# Design review of a nanobody against Thermovibrio ArsR

The starting design was a nanobody (VHH) that sat against the regulatory protein ArsR from Thermovibrio, using all three CDR loops and part of its framework. All structures and outcomes described here were computed, and none was measured in an experiment.

Target sequence: MKFERFSEAVKILGDRTRLRLIRLLMERPVFVCEASAVLGLSTPTVSVHFSKLKQFGFVKDRKEGQKVMYSLAEPPDPCLKLVLEGVLQYLRTSDEFDEDIERLKSVDISKVCPYEGGNSEEENA

Starting design: EVQLVESGGGLVQTGGSLRLSCTASGSLANFYTEGWYRQVPGTQYELVAGITSGGRIKYEDSVKGRFTISRDNAKNTLYLQMNSLKPEDTGMYYCAGLNVFTNKYSWGQGTQVTVSS

Structure prediction before any mutation:
């Protein structure tokens, strides 16, 4: 991996909003709309942050109907894997984002991820 | 690949104590949740005690107050302190974690706990 790409990846992880997203993903995979509700940010804003994390392999996405779900991913670069693991180890013991985690526990998907144009698996059943 | 290695099992009399240890070859922070599971001969695996990334702990009802799960993140080690052991606690005990990257469980090989009358 070239230095400039490694440096950019580390800067991507250094953002408060993206660290909040990573902390949520340490609990479970989340939909973009859930993360939006928990963080109090717009869906497009959260999507941009997830896209930046995905660029370096820190997260991966999966479509479920019209909703997009994110989860942590193992970066293919061994050095970035170690960096991410260090971030996870720090965040696991920090209480900085405890309010985000409490809000995630109480998220009602049916309320925060409204049905938009026939997107649920149950739509055609 | 994260490997999990259990130790501390053995033979103990009713009312005795054992401390199980599980050492990971990688970081425990790579798990959504990690815990101890047991298989009593002829039965399915059951969760004995689990701990989430955020430190929320869950115990099977029959072990509450007798068993204590803990972890040392710096040593990548998970513990189960087992007190007031009963013959019904006899079984193979496994350390396991649900990997955040693969969404699959990693399992240790198990350690035998035998509680004699």
């Amino acid at each position: 991996m070239k230095f400039e790409r490694f440096s950019e990846a580390v800067k991507i992880l250094g953002d408060r909003t993206r660290l909040r997203l990573i902390r949520l993903l340490m609990e479970r995979p989340v939909f973009v709309c859930e993360a939006s509700a928990v963080l109090g940010l717009s869906t497009p804003t959260v999507s941009v942050h997830f896209s930046k994390l995905k660029q370096f392999g820190f997260v991966k996405d999966r479509k479920e109907g019209q909703k997009v779900m994110y989860s942590l991913a193992e970066p293919p670069d061994p050095c970035l894997k170690l960096v991410l693991e260090g971030v996870l180890q720090y965040l696991r013991t920090s209480d900085e984002f405890d309010e985000d985690i409490e809000r995630l526990k109480s998220v009602d998907i049916s309320k925060v991820c409204p049905y938009e144009g026939g997107n649920s698996e149950e739509e055609n059943a | 690949e994260v490997q999990l290695v259990e130790s501390g099992g053995g033979l103990v009399q009713t009312g005795g104590s054992l401390r199980l240890s599980c050492t990971a070859s990688g970081s425990l922070a790579n798990f959504y949740t990690e815990g101890w599971y047991r298989q009593v001969p002829g039965t399915q695996y059951e969760l004995v005690a689990g701990i989430t990334s955020g430190g929320r702990i869950k115990y099977e009802d029959s072990v509450k107050g007798r068993f204590t799960i803990s972890r040392d993140n710096a040593k990548n080690t998970l513990y189960l302190q087992m007190n007031s052991l009963k013959p019904e606690d006899t079984g193979m005990y496994y350390c396991a974690g649900l990997n955040v990257f693969t969404n699959k469980y990693s399992w240790g090989q198990g350690t035998q706990v035998t509680v004699s009358s």

Numbering is sequential along each chain and follows no antibody scheme. The target's Arg92 formed a salt bridge with the binder's Glu34 and hydrogen bonds with its Asn73 and the backbone of its Leu28 and Phe31. In CDR1, Ala29 lay against a target helix and Tyr32 covered target Met26 through Pro29. CDR2 touched target Met26, Glu27 and Lys105, while Val100 and Phe101 of CDR3 rested on target Leu72. Each round mutated the best binder so far, called the parent sequence, and was compared with it.

1. S53D, in CDR2, was strongly disfavored by the calculation. Ser53 had rested against target Met26, and with aspartate no reliable pose emerged. A charged group may have been hard to accommodate beside that methionine and the neighboring Glu27.

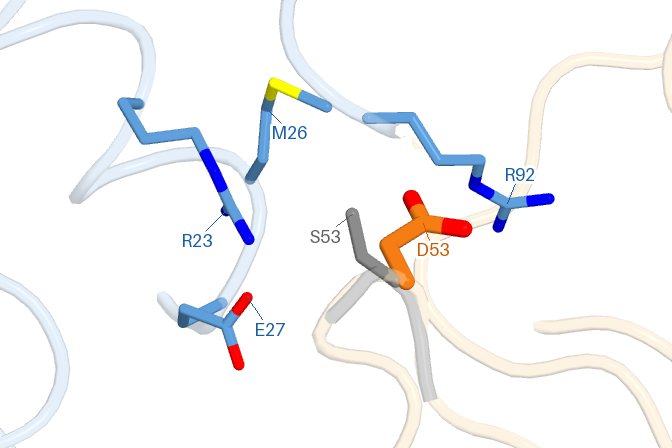
S53D overlaid on the parent pose near target Arg23, Met26, Glu27 and Arg92, with the old side chain gray, the new one orange and target residues blue. Only one of the repeated predictions is pictured each time, with dashes for its possible hydrogen bonds; the text follows the consensus of the predictions, so the two can differ.

2. G54S, also in CDR2, was predicted to bind better and entered the parent sequence. Glycine and serine made the same backbone hydrogen bond to target Glu27, so the contacts did not explain the gain. A small side chain may have steadied the loop, since serine allows fewer backbone conformations than glycine.

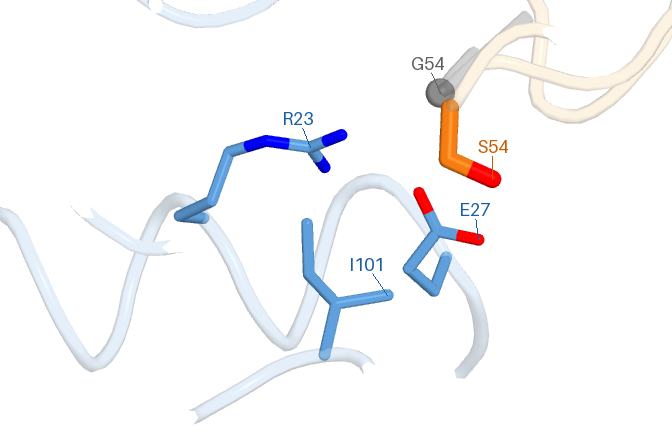
G54S with target Arg23, Glu27 and Ile101.

3. E34D brought a large predicted loss. Glu34 in CDR1 had formed the salt bridge with target Arg92, and the variant could not be placed with confidence. Aspartate keeps the charge but is one methylene shorter, which suggested that reach mattered here.

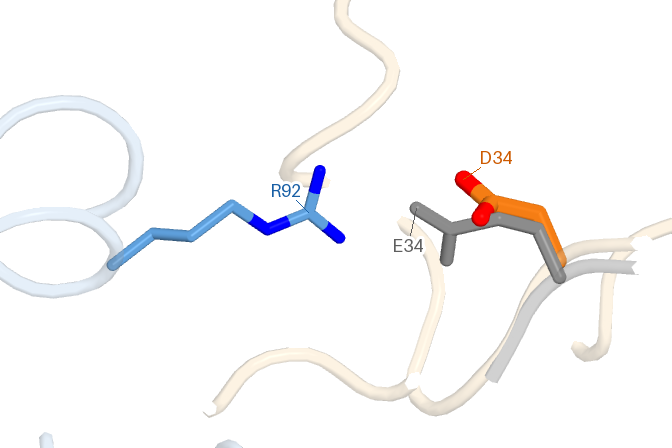
E34D with target Arg92.

4. Y32R gave a much poorer predicted binder. Tyrosine had lain across target Met26, Glu27, Arg28 and Pro29, and arginine kept all but the proline. Binder Ser53 gained a hydrogen bond to target Glu27, but the backbone bonds from binder Phe31 to target Arg92 and binder Ser54 to target Glu27 disappeared, as did the packing of binder Arg71 on Arg92. The flat ring probably helped seat the surrounding loops.

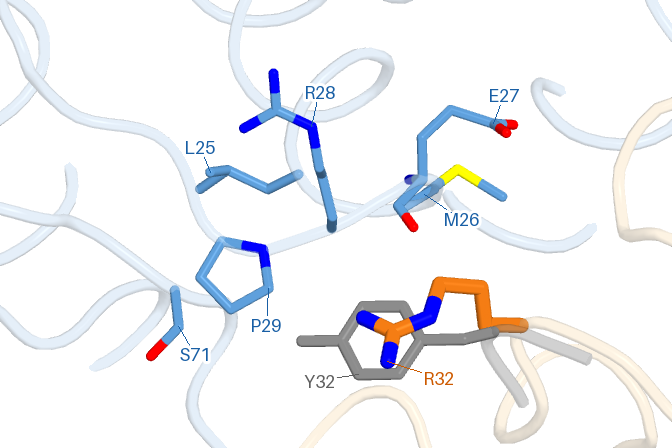
Y32R with target Leu25 through Pro29 and Ser71.

5. A29T was expected to reduce affinity sharply. Alanine had fitted against target Leu88, Gln89 and Arg92, whereas threonine only grazed Arg92. Binder Leu28 and Phe31 lost their backbone bonds to that arginine, binder Asn30 switched its hydrogen bond from target Glu85 to Arg92, and binder Ser53 gained one to target Glu27. The branched side chain was probably too bulky to let CDR1 lie close to the helix.

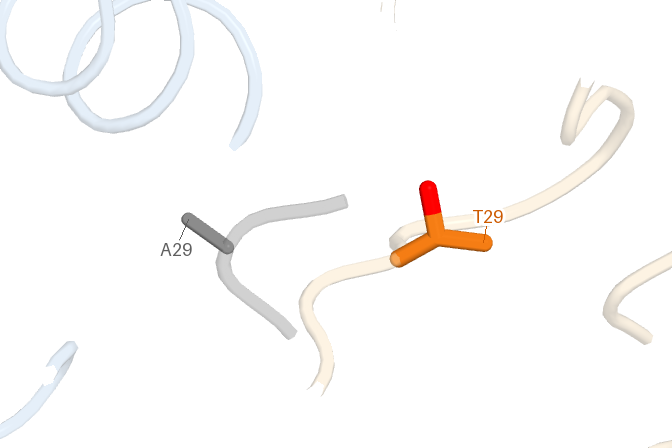
A29T, with the parent binder overlaid on the variant's pose.

6. L28Y+A29D+N30Q was predicted to bind far worse. In the parent sequence, these CDR1 residues had supplied a backbone bond to target Arg92, close packing on its helix and a hydrogen bond to target Glu85. The variant had no dependable pose. Aspartate in the snug alanine site was a plausible cause, but the three effects could not be separated.

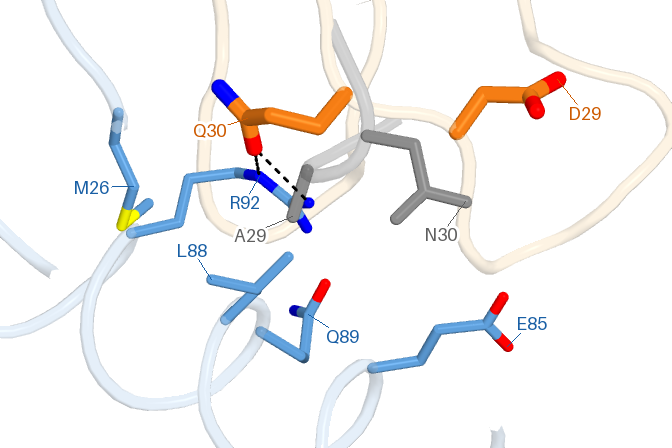
N30Q and A29D with target Met26, Glu85, Leu88, Gln89 and Arg92.

7. S54Y was heavily disfavored by the calculation. Serine had bonded to target Glu27 through its backbone, and with tyrosine the binder's placement became uncertain. As glycine and serine both fitted, the position probably lacked room for a ring.

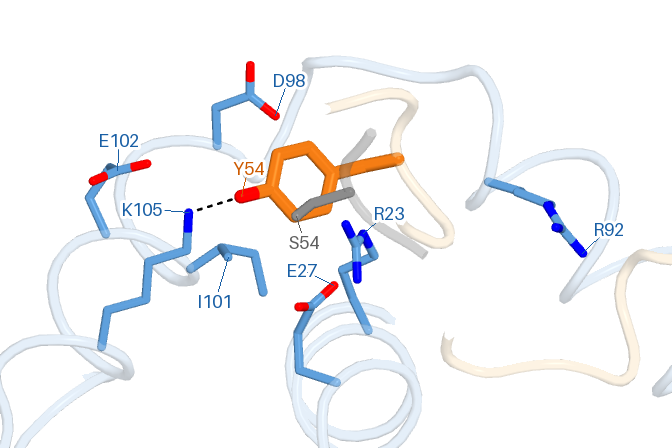
S54Y with target Arg23, Glu27, Arg92, Asp98, Ile101, Glu102 and Lys105.

8. N30S+N99S+N103G produced a predicted gain, and all three mutations joined G54S in the parent sequence. Binder Asn30 had packed and hydrogen-bonded against target Glu85. Serine only brushed target Glu85 and Leu88, while binder Ser27 now settled against that glutamate. CDR3 positions 99 and 103 had no persistent target contact before or after. The lost hydrogen bond was evidently dispensable in this combination, but no single mutation could be credited.

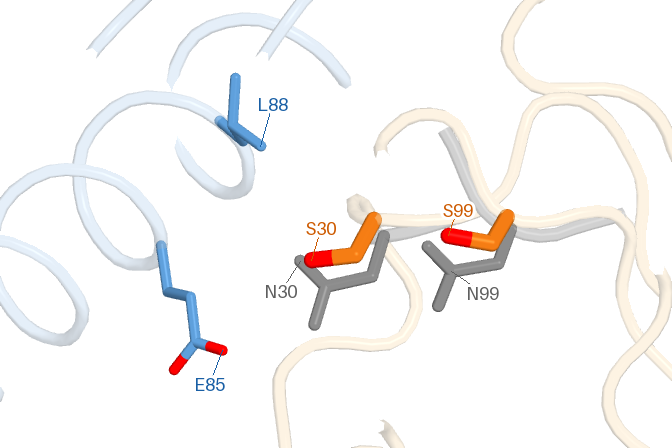
N30S and N99S, with target Glu85 and Leu88.

9. S53P made a far poorer predicted binder. Serine by now lightly touched target Arg23, Met26, Glu27 and Arg92, and proline kept all but the last. Binder Phe31 and Asn73 lost their hydrogen bonds to target Arg92, and binder Ser27 left target Glu85. Proline restricts the backbone and lacks an amide hydrogen, so it may have reshaped CDR2 and shifted its neighbors.

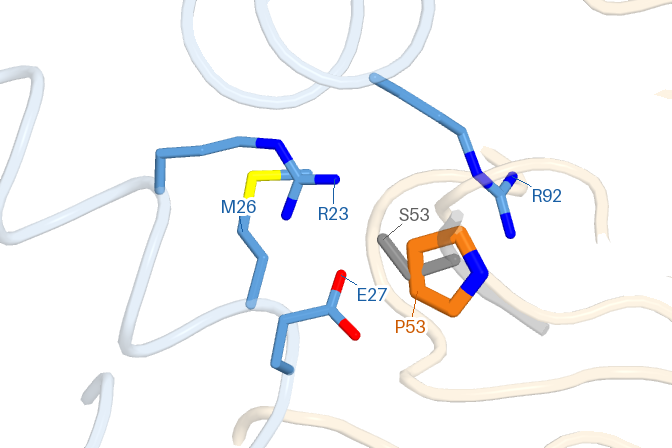
S53P with target Arg23, Met26, Glu27 and Arg92.

10. F101E, in CDR3, led to a large predicted loss. Phenylalanine had nestled against target Leu72, Ala73, Glu74 and Leu84, with a backbone hydrogen bond to target Lys60. Glutamate gave no trustworthy pose, probably because this largely nonpolar patch could not repay the cost of stripping water from a carboxylate.

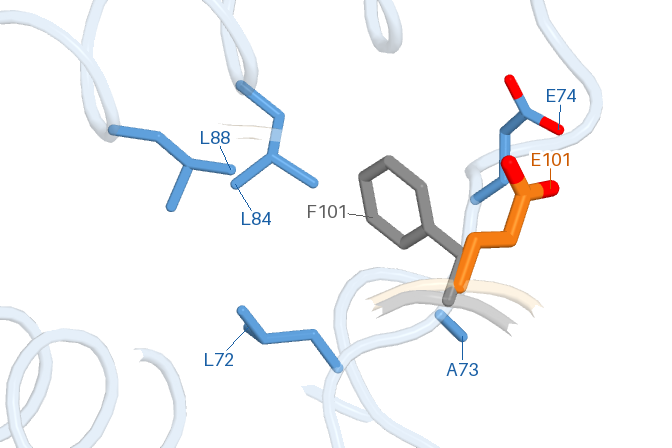
F101E overlaid on the parent pose, with target Leu72, Ala73, Glu74, Leu84 and Leu88.

11. S30F+R56S+I57T was predicted to bind worse. Phe30 packed against target Lys81, Glu85 and Leu88, where serine had made only glancing contact. Binder Ser27 and Ser53 gained hydrogen bonds to target Gln89 and Glu27, respectively, but binder Ala29 lost its packing on target Arg92. In CDR2, position 56 still only skimmed target Lys105, and position 57 still had no lasting contact. The loss at Arg92 may have outweighed the additions, though no mutation was isolated.

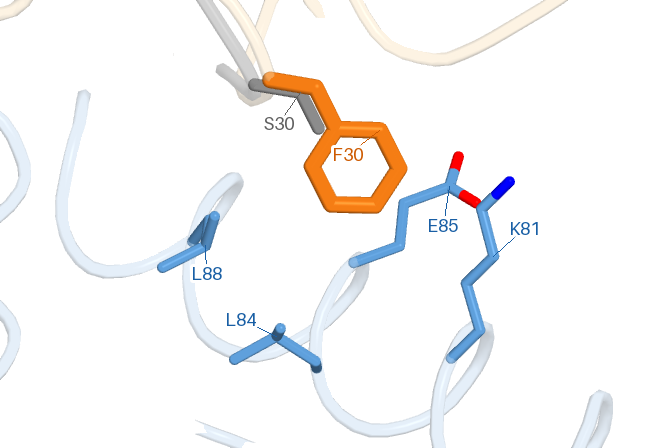
S30F with target Lys81, Leu84, Glu85 and Leu88.

12. Y32R, repeated on the updated parent sequence, was again strongly disfavored by the calculation. Arginine hydrogen-bonded to the backbone of target Met26 and Glu27 but packed only against Glu27, and binder Ala29 no longer leaned on target Arg92. The new polar bonds apparently could not replace the ring's broad coverage.

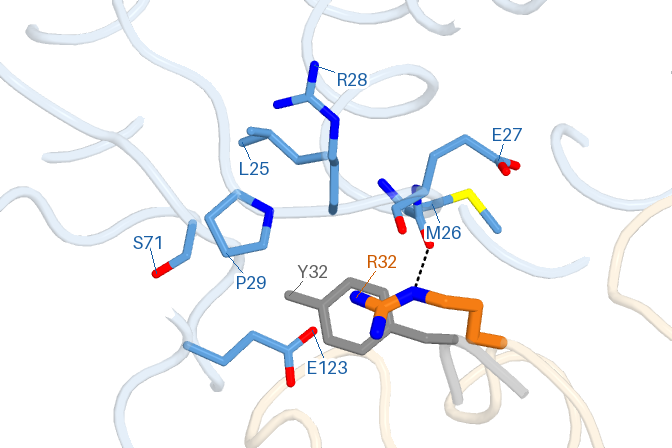
Y32R with target Leu25 through Pro29, Ser71 and Glu123.

13. S53R was expected to reduce affinity greatly. Serine's light contacts around target Met26 gave way to a complex that could not be modelled reliably. Arginine may have brought excess bulk and like charge near target Arg23 and Arg92. Taken with aspartate and proline, it suggested a need for a small, neutral residue with an ordinary backbone.

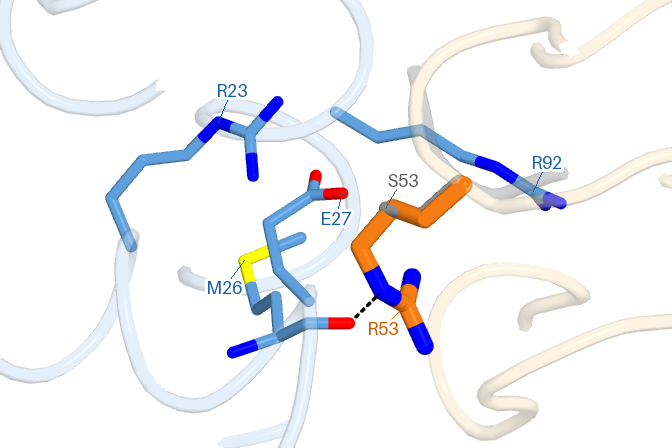
S53R with target Arg23, Met26, Glu27 and Arg92.

14. Y32I was predicted to bind much worse. Isoleucine only brushed target Met26 and Glu27 and missed Arg28 and Pro29. Binder Thr52 and Ser53 gained hydrogen bonds to target Arg92 and Glu27, respectively, but Arg92 lost its packing with binder Ala29 and its bond to binder Asn73. Hydrophobicity alone seemed insufficient without tyrosine's length and flat face.

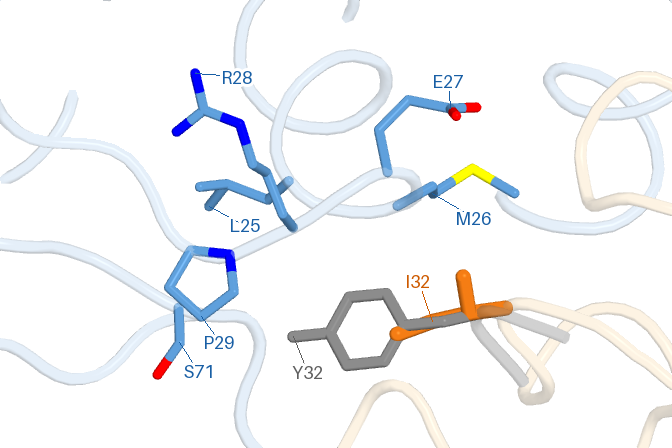
Y32I with target Leu25 through Pro29 and Ser71.

15. F101Q yielded a much poorer predicted binder. Without the ring that had lain against target Leu72 and Leu84, no convincing pose was found. Neutral glutamine fared like glutamate, so the missing nonpolar packing probably mattered beyond any effect of charge.

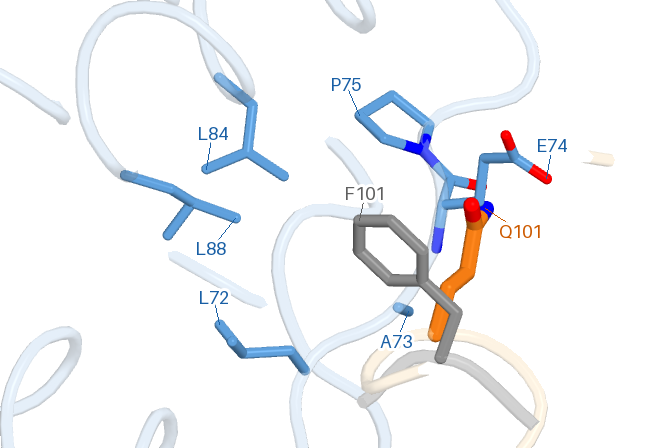
F101Q overlaid on the parent pose, with target Leu72 through Pro75, Leu84 and Leu88.

16. Y32Q resulted in a steep predicted loss. Glutamine packed against target Glu27 and bonded to its backbone, but gave up tyrosine's contacts with target Met26, Arg28 and Pro29. Binder Ser27 also lost its packing on target Glu85. As with arginine and isoleucine, reduced coverage was the likely cost.

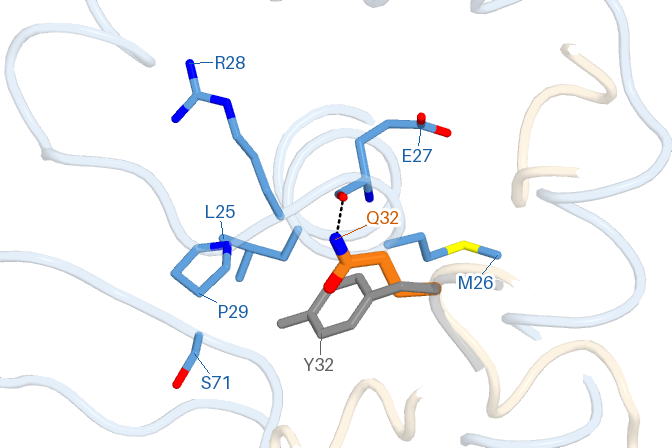
Y32Q with target Leu25 through Pro29 and Ser71.

17. S27T+R56Q+F101E was strongly disfavored by the calculation. Binder Ser27 had rested on target Glu85, binder Arg56 had grazed target Lys105, and binder Phe101 had covered the leucine patch. The variant's pose was unresolved. F101E alone had done similar damage, so little could be concluded about the other two mutations.

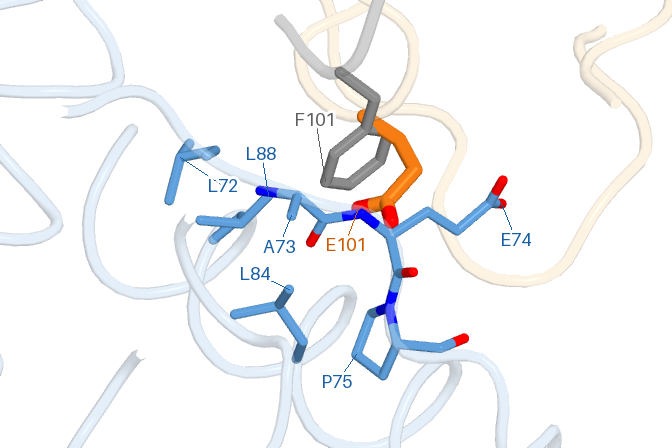
F101E overlaid on the parent pose, with target Leu72 through Pro75, Leu84 and Leu88.

The best design came from round 8 and carried N30S+G54S+N99S+N103G. It was predicted to bind far better than the starting design, and its interface was modelled with confidence.

Final design: EVQLVESGGGLVQTGGSLRLSCTASGSLASFYTEGWYRQVPGTQYELVAGITSSGRIKYEDSVKGRFTISRDNAKNTLYLQMNSLKPEDTGMYYCAGLSVFTGKYSWGQGTQVTVSS

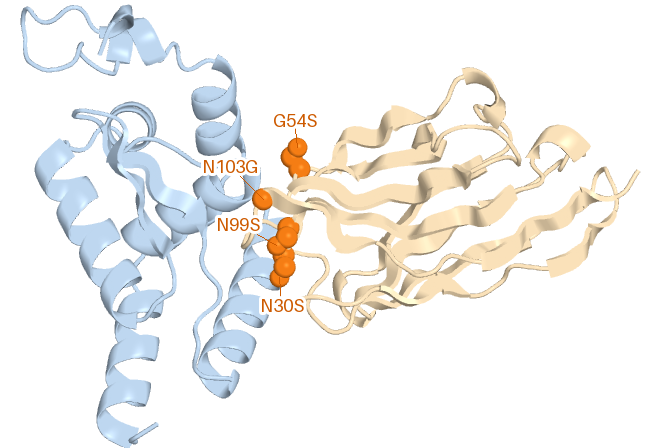
The whole final complex, with the target pale blue, the binder pale orange and side chains that differ from the start as orange spheres.

The predictions favored a binder that enclosed target Arg92 with a full-length glutamate at position 34, framework Asn73 and the backbone of Leu28 and Phe31, with a small alanine at position 29 against the helix. They also favored two aromatic binder residues, Tyr32 across target Met26 through Pro29 and Phe101 on the patch around target Leu72 and Leu84. Serine was the best residue tried at binder positions 53 and 54, while Ser30, Ser99 and Gly103 were favored only as a set. The predictions argued against replacing either ring with the nonaromatic residues tried, shortening Glu34, enlarging position 29, or placing charge or proline at 53 or a bulky ring at 54. New hydrogen bonds did not make up for disturbing these central contacts in any modelled variant.